The target was the preprotein translocase SecB subunit-like protein of Porphyromonas catoniae.

Target sequence: MSMTENARFQLEEYRFPRFTFDTTSLEDGELSIDFLPRGVFEGQRGLYRLSLEVRIGQGQYQVGKVECEASFHFSEEISLSSIPGYFYSNSIAIVFPYVRAFISLVTTQSQIPGIILPTLNLSGLGEKLKENTLELNGANNQPLPGCSQRE

Starting binder, a nanobody numbered sequentially along its chain: QVQLVESGGGLVQAGDSLTLSCAASGRTDDIEAMGWFRQHPGKEREFVASILSFFPITYYADSVKGRFTISRDDVKNMVYLQMNSLKPEDTAVYYCAASTEYRGLDGPEDFDYWGQGTQVTVSS

Predicted starting complex, target first:
């Protein structure tokens, strides 16, 4: 086991800072769910912030939007390029049960017809998260010049 | 597709406070960040402050750190710039800006939409 050769990370906290639902035009039928991941990385602090935005729709009608924010800490100082590739899909997989539980709570309590979740492509969401990661310049929260997100 | 309207500019004395407001309308769901720039007479626009839509992360120019605070009201689609301890050097036209791309946010090239500007004049 080479765990001492790889960066370790753990979920530190998560929250749902913003969510909106509007069911005034909701009809019987299936809902759609889209996921939009974004990341911010502070390498000197070993801190990765994940924002997972969930959009819930029915046709052209947007039923709801839920934002999940999560923080992950790496056990040591690392650079953006040193983040293991599996982190991006694993971080989403770690927060997804909380997101699912939150959406289930809101929809059940609001008497919205049951949500049938599509098969999630966690590999694709992980790739999107990696593309949507900004690296901050240490404790002063300044973007690094020439960050790969600008290509 | 996004429209920005600034308000709150005016004439104040050095040391005073002033709050600028920026109302966003149109396709506001696509906004990834908003910010403020300013343009002194005869100079290029310079960065003042910005705020990300999806993280509690703000950026400030060194010349305004500790004096200016950017904030947002997501329900009203508003962004504010609280300007304290104003100096004559802060005299400029202030522009609101918005970006629909998730990227670094400290240059004018990072922003896609712009307001018409509001004049702030600080007299000694």

All structures and binding effects described here were predicted by computation rather than measured in a laboratory.

## Design 1: Gly104Ala/Leu105Asp

The first design made two swaps in the binder's CDR3 loop, where Gly104 grazed target Leu134 and Leu105 just reached target Pro143. The predicted change in binding for Gly104Ala/Leu105Asp was negligible, and the starting sequence remained the running best.

Ala104 settled against target Leu134 and Pro143, while Asp105 found no lasting partner. A small nonpolar gain at one position may have offset a small loss at the other.

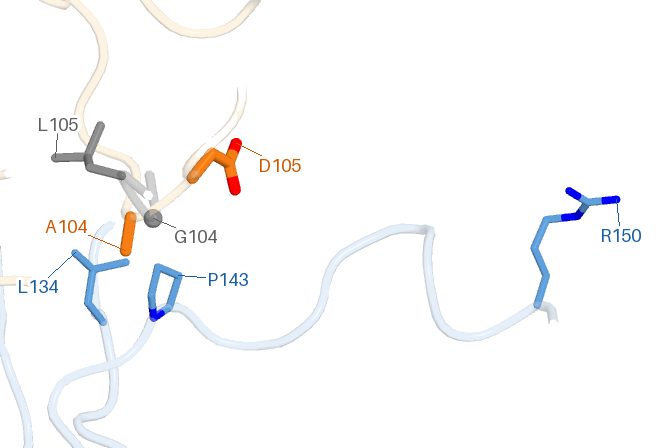
Gly104Ala/Leu105Asp, with old side chains in gray, new ones in orange, and target Leu134, Pro143 and Arg150 in blue. The close-ups each come from a single predicted structure, whose polar contacts are dashed; the description keeps to bonds found in a majority of the models.

## Design 2: Phe55Leu/Ile57Tyr/Tyr59Leu

Three swaps fell in CDR2. Phe55 lay across two strand segments of the target, Arg38 to Val40 and Arg49 to Ser51. Ile57 touched target Val40 and Leu136, and Tyr59 covered target Leu136 and Asn141 to Pro143. The Phe55Leu/Ile57Tyr/Tyr59Leu variant was predicted to perform better against the target than the running best, and replaced it.

Leu55 kept much of the old footprint, giving up target Arg38 and Leu50 and adding Glu69. Tyr57 retained the isoleucine's nonpolar partners, reached target Asn141, and hydrogen-bonded to target Glu42 and Arg49. Leu59 touched only target Ala139. Tyrosine plausibly suited a site with nonpolar residues beside charged ones, although this design alone could not divide the credit among the swaps.

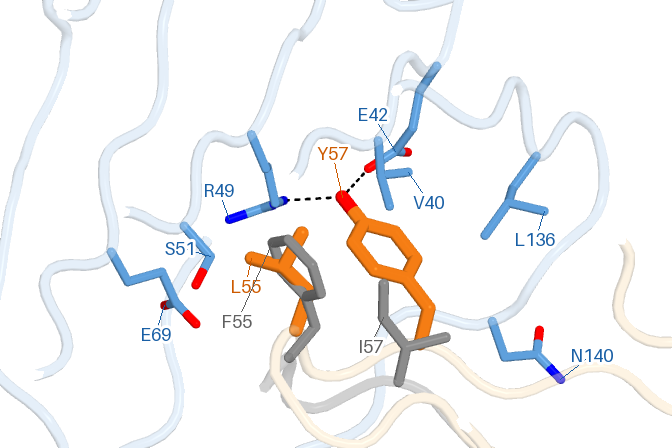
Phe55Leu and Ile57Tyr with target Val40, Glu42, Arg49, Ser51, Glu69 and Leu136.

## Design 3: Glu32His/Tyr102Phe

In CDR1, Glu32 formed a salt bridge with target Arg38. In CDR3, Tyr102 rested on target Arg38 and Asn132 to Leu134, and hydrogen-bonded to the backbone of target Gly39. Built into the running best, Glu32His/Tyr102Phe tightened predicted binding, and both swaps were carried forward.

His32 only brushed target Arg38, and Phe102 stayed on target Arg38, Asn132 and Leu134 without the hydrogen bond. Binder Phe54 gained contact with target Gly39, Val40 and Ser51, while binder Ser53 lost a backbone hydrogen bond to target Arg18. Polar groups must shed water to pair at an interface, so the lost bonds may have been worth less than the new packing. Neither swap was tested alone.

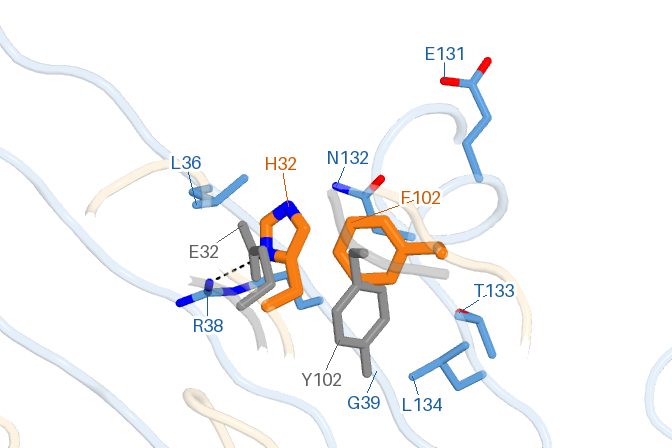
Glu32His/Tyr102Phe with target Arg38, Gly39, Asn132, Thr133 and Leu134.

## Design 4: Tyr57Ser

Binder Tyr57 now lay against target Val40, Glu42, Arg49 and Leu136, with a hydrogen bond to Glu42. Tyr57Ser amounted to a large predicted setback and was not kept.

Ser57 hydrogen-bonded to target Arg49, but the packing was gone and the binder shifted on the target. A hydroxyl alone appeared insufficient. The tyrosine ring probably both covered the nonpolar surface and carried its hydroxyl out to target Glu42.

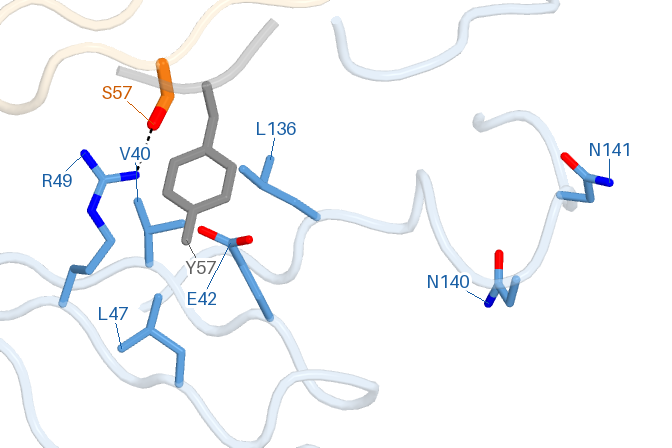
Tyr57Ser with target Val40, Glu42, Arg49 and Leu136.

## Design 5: Leu52Ser/Phe54His

Two hydrophobic CDR2 residues were exchanged for polar ones. Leu52 touched target Leu134, while Phe54 sat on target Arg38, Gly39, Val40 and Ser51, its backbone hydrogen-bonded to that serine. The computed change for Leu52Ser/Phe54His was a large decrease in binding, and the running best stood.

The binder could no longer be placed reliably on the target, so no new contacts could be assigned. The pair probably supplied nonpolar surface that helped seat the loop, but their separate contributions remained unknown.

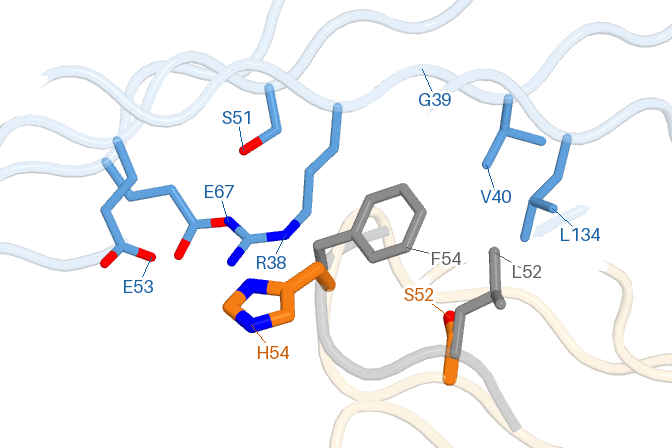
Leu52Ser/Phe54His with target Arg38, Gly39, Val40, Ser51 and Leu134.

## Design 6: Ser53Glu/Pro56Thr/Arg103Met

In CDR2, Ser53 lightly touched target Arg38, and Pro56 skimmed target Glu69 and Gln142 to Leu144. In CDR3, Arg103 grazed target Leu134. The Ser53Glu/Pro56Thr/Arg103Met variant was predicted to perform worse than the running best and was set aside.

The binder moved, and the new residues made only glancing contacts: Glu53 with target Arg18, Thr56 with target Arg49, and Met103 with target Leu134. These did not explain the result. Proline restricts the backbone, so its removal may have loosened the loop between binder Leu55 and Tyr57.

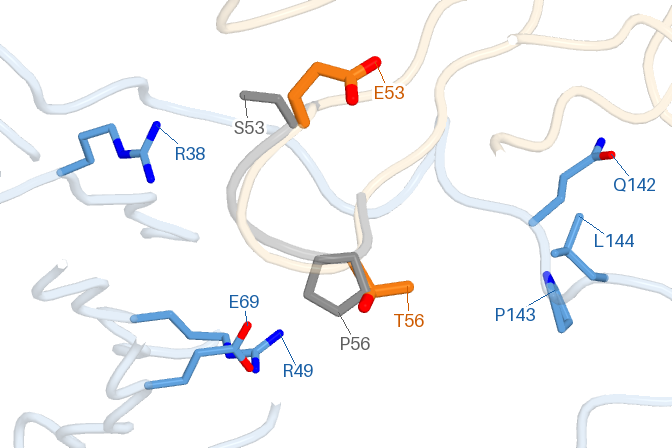
Ser53Glu and Pro56Thr with target Arg38, Arg49, Glu69 and Gln142 to Leu144.

## Design 7: Pro56Gln/Tyr57Asn/Thr58Gln

Three consecutive CDR2 residues changed. Pro56 and Thr58 each just reached the region of target Leu144, while Tyr57 occupied its site on target Val40, Glu42, Arg49 and Leu136. Introduced into the running best, Pro56Gln/Tyr57Asn/Thr58Gln loosened modelled binding, and the swaps were dropped.

Gln56 leaned on target Leu144. Asn57 touched target Leu136 and hydrogen-bonded to target Arg49 and Asn141. The backbones of binder Gln58 and Leu55 also bonded to target Gln142 and Arg49, respectively. These polar links may have partly replaced the tyrosine ring, which would fit a smaller loss than with Tyr57Ser.

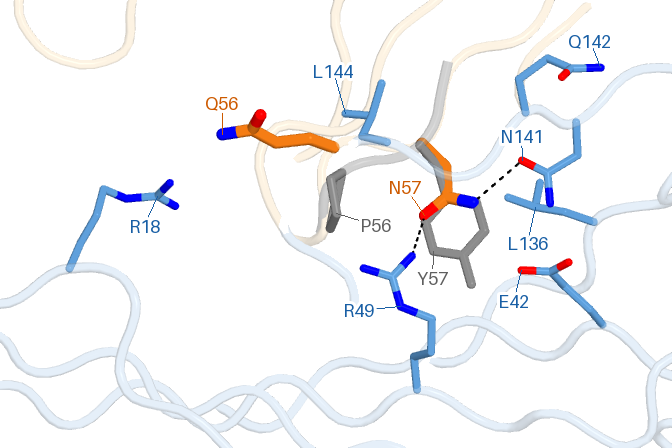
Pro56Gln and Tyr57Asn with target Glu42, Arg49, Leu136, Asn141 and Leu144.

## Design 8: Leu55Phe/Tyr57Ile

This design returned two CDR2 positions to their starting residues. Leu55 touched target Val40, Arg49, Ser51 and Glu69, and Tyr57 spanned target Val40, Glu42, Arg49 and Leu136. Overall, Leu55Phe/Tyr57Ile was a large setback in predicted binding, leaving the running best unchanged.

Phe55 kept the leucine's partners and added target Leu50. Ile57 reached only target Val40 and Leu136, and the binder changed position. Losing the charged partners at position 57 was one possible cause, and the added bulk at position 55 another.

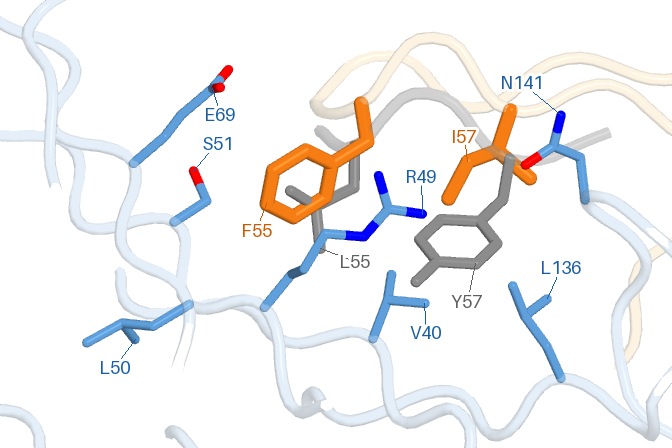
Leu55Phe/Tyr57Ile with target Val40, Arg49, Leu50, Ser51, Glu69 and Leu136.

## Design 9: Leu55Phe

Here only binder Leu55 changed, at its site among target Val40, Arg49, Ser51 and Glu69. The predicted effect of Leu55Phe was a large decrease in binding, so leucine stayed.

Phe55 again touched all the same residues plus target Leu50, so the contacts alone did not account for the loss. A rigid, flat ring may have fitted this strand surface less comfortably than a smaller branched chain. The result suggested that Phe55Leu had contributed to the gain in design 2, and that design 8 could not be blamed on Ile57 alone.

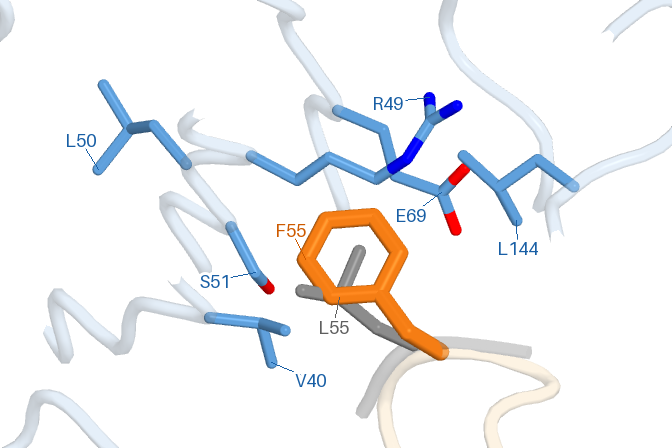
Leu55Phe with target Val40, Arg49, Leu50, Ser51 and Glu69.

## Design 10: Phe102Met

In CDR3, Phe102 rested on target Arg38, Asn132 and Leu134. The Phe102Met variant was predicted to perform on par with the running best, which kept its phenylalanine.

Met102 touched the same residues. Nearby, binder His32 gained packing against target Arg38, and binder Phe54 lost contact with target Gly39. Position 102 seemed to need a sizeable nonpolar side chain, though not necessarily an aromatic one.

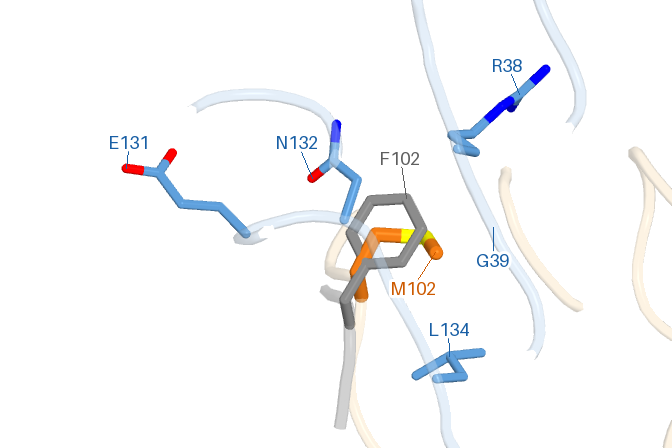
Phe102Met with target Arg38, Asn132 and Leu134.

## Design 11: Ala33Ile

Ala33, in CDR1, had no persistent contact with the target. Engineered into the running best, Ala33Ile tightened predicted binding, and this design became the new running best.

Ile33 reached target Leu134, and binder His32 settled against target Arg38. The longer branched chain probably filled space beside a leucine already touched by binder Leu52 and Phe102, extending a hydrophobic cluster across the interface.

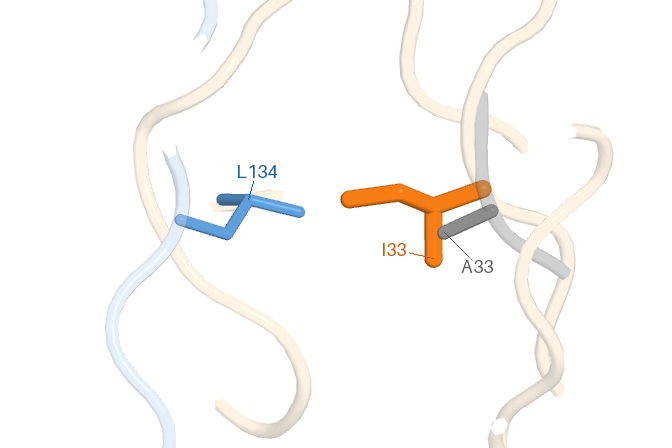
Ala33Ile with target Leu134.

## Design 12: Ile33Ser/Ser53Leu/Leu59Tyr

Binder Ile33 lay against target Leu134, Ser53 brushed target Arg18 and Arg38, and Leu59 now rested on target Asn140 and Asn141. Taken together, Ile33Ser/Ser53Leu/Leu59Tyr was a predicted setback and was not carried forward.

Ser33 made no lasting contact, and binder His32 lost its packing against target Arg38. Leu53 only grazed target Arg18, while Tyr59 kept the leucine's partners. Undoing the contacts gained in design 11 was the likeliest cause, although the other swaps could have contributed.

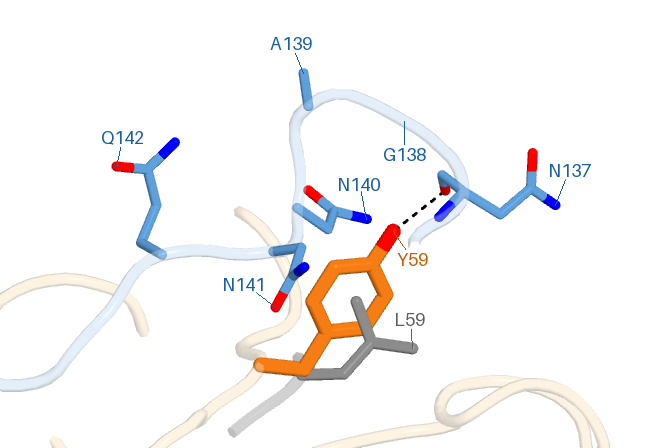
Leu59Tyr with target Asn137 to Gln142, including Asn140 and Asn141.

## Design 13: Asp106Glu

Asp106, in CDR3, had no stable partner on the target. The computed change in binding for Asp106Glu was essentially none, and the running best was retained.

Glu106 just reached target Asn140, in a loop. Keeping the charge and adding one methylene at the rim of the interface probably altered too little to matter.

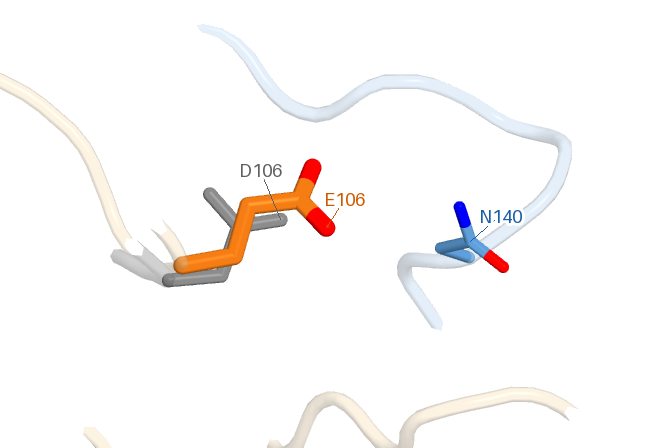
Asp106Glu with target Asn140.

## Design 14: Gly107Ser

The next CDR3 residue, Gly107, also made no sustained contact. The Gly107Ser variant was predicted to bind about as well as the running best and did not replace it.

Ser107 likewise stayed clear of the target. Target Asn141 traded contact with binder Leu59 for Tyr57, and binder Leu105 lost touch with target Leu134. Position 107 appeared to have room for a small side chain but nothing for it to engage.

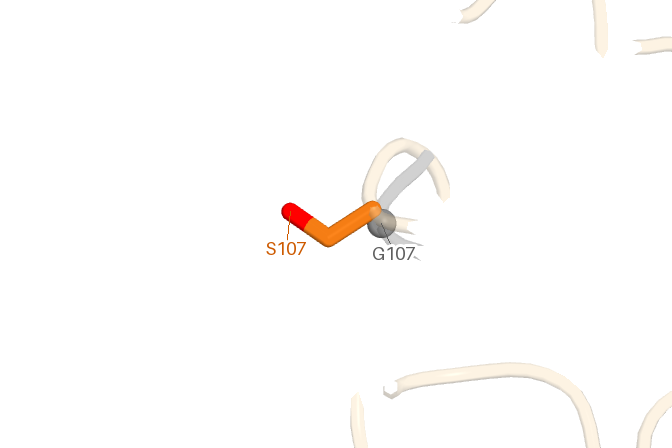
Gly107Ser, with no target residue near enough to be drawn.

## Design 15: Asp29Glu/Phe102His/Leu105Trp

In CDR1, Asp29 lay against target Arg55. In CDR3, Phe102 touched target Arg38, Asn132 and Leu134, and Leu105 touched target Leu134 and Leu136. Placed in the running best, Asp29Glu/Phe102His/Leu105Trp greatly loosened predicted binding and was discarded.

Glu29 stayed on target Arg55 and added a backbone hydrogen bond to it, and Trp105 kept the leucine's partners. His102 hydrogen-bonded to target Asn132 but left Arg38 and Leu134. Lost nonpolar cover at position 102 would fit the earlier tolerance of methionine, though crowding by tryptophan or an effect of Glu29 could not be excluded.

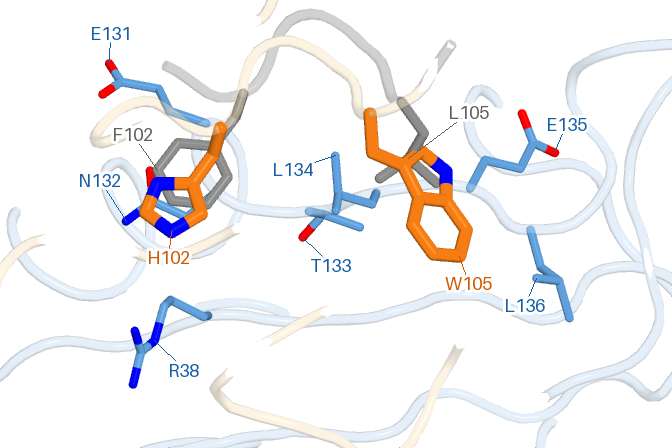
Phe102His and Leu105Trp with target Arg38, Asn132, Leu134 and Leu136.

## The overall best

Design 11 was the overall best, carrying Glu32His/Ala33Ile/Phe55Leu/Ile57Tyr/Tyr59Leu/Tyr102Phe. It was predicted to bind far better than the starting nanobody, and its interface was modelled with confidence.

Final sequence: QVQLVESGGGLVQAGDSLTLSCAASGRTDDIHIMGWFRQHPGKEREFVASILSFLPYTLYADSVKGRFTISRDDVKNMVYLQMNSLKPEDTAVYYCAASTEFRGLDGPEDFDYWGQGTQVTVSS

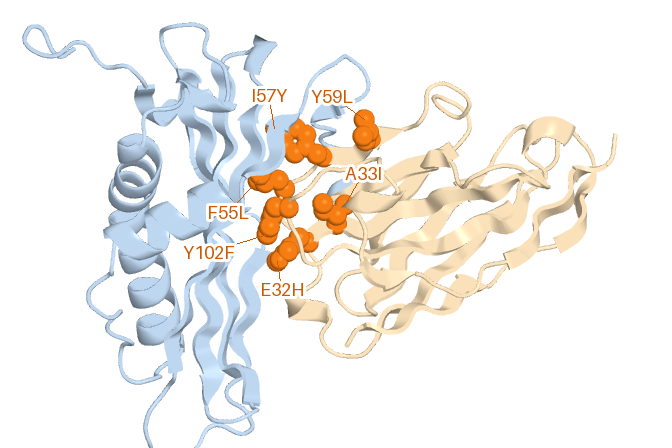
The whole final complex, with the target in pale blue, the binder in pale orange, and side chains that differ from the start as orange spheres.

## What the predictions favored

The predictions favored a binder that laid CDR2 across the target's strands around Val40. The clearest preferences were leucine over phenylalanine at binder position 55, and tyrosine at 57, where it could cover target Val40 and Leu136 while hydrogen-bonding to Glu42 and Arg49. Binder Leu52 and Phe54, tested only as a pair, were best left hydrophobic.

They also favored surrounding target Leu134 with nonpolar side chains: isoleucine at binder position 33 and phenylalanine or methionine at 102, alongside Leu52, Phe54 and Leu105. Target Arg38 did not require a salt bridge, and in the best design binder His32 lay against it and hydrogen-bonded to it. Modest swaps at binder positions 106 and 107 made little difference.

The changes to avoid were phenylalanine at binder position 55 and a short polar residue at 57. Combined swaps argued, less directly, against polar residues at 33, 52 and 54, histidine at 102, and removal of Pro56. Across these designs, new hydrogen bonds did not make up for the loss of well-fitted nonpolar packing in predicted binding.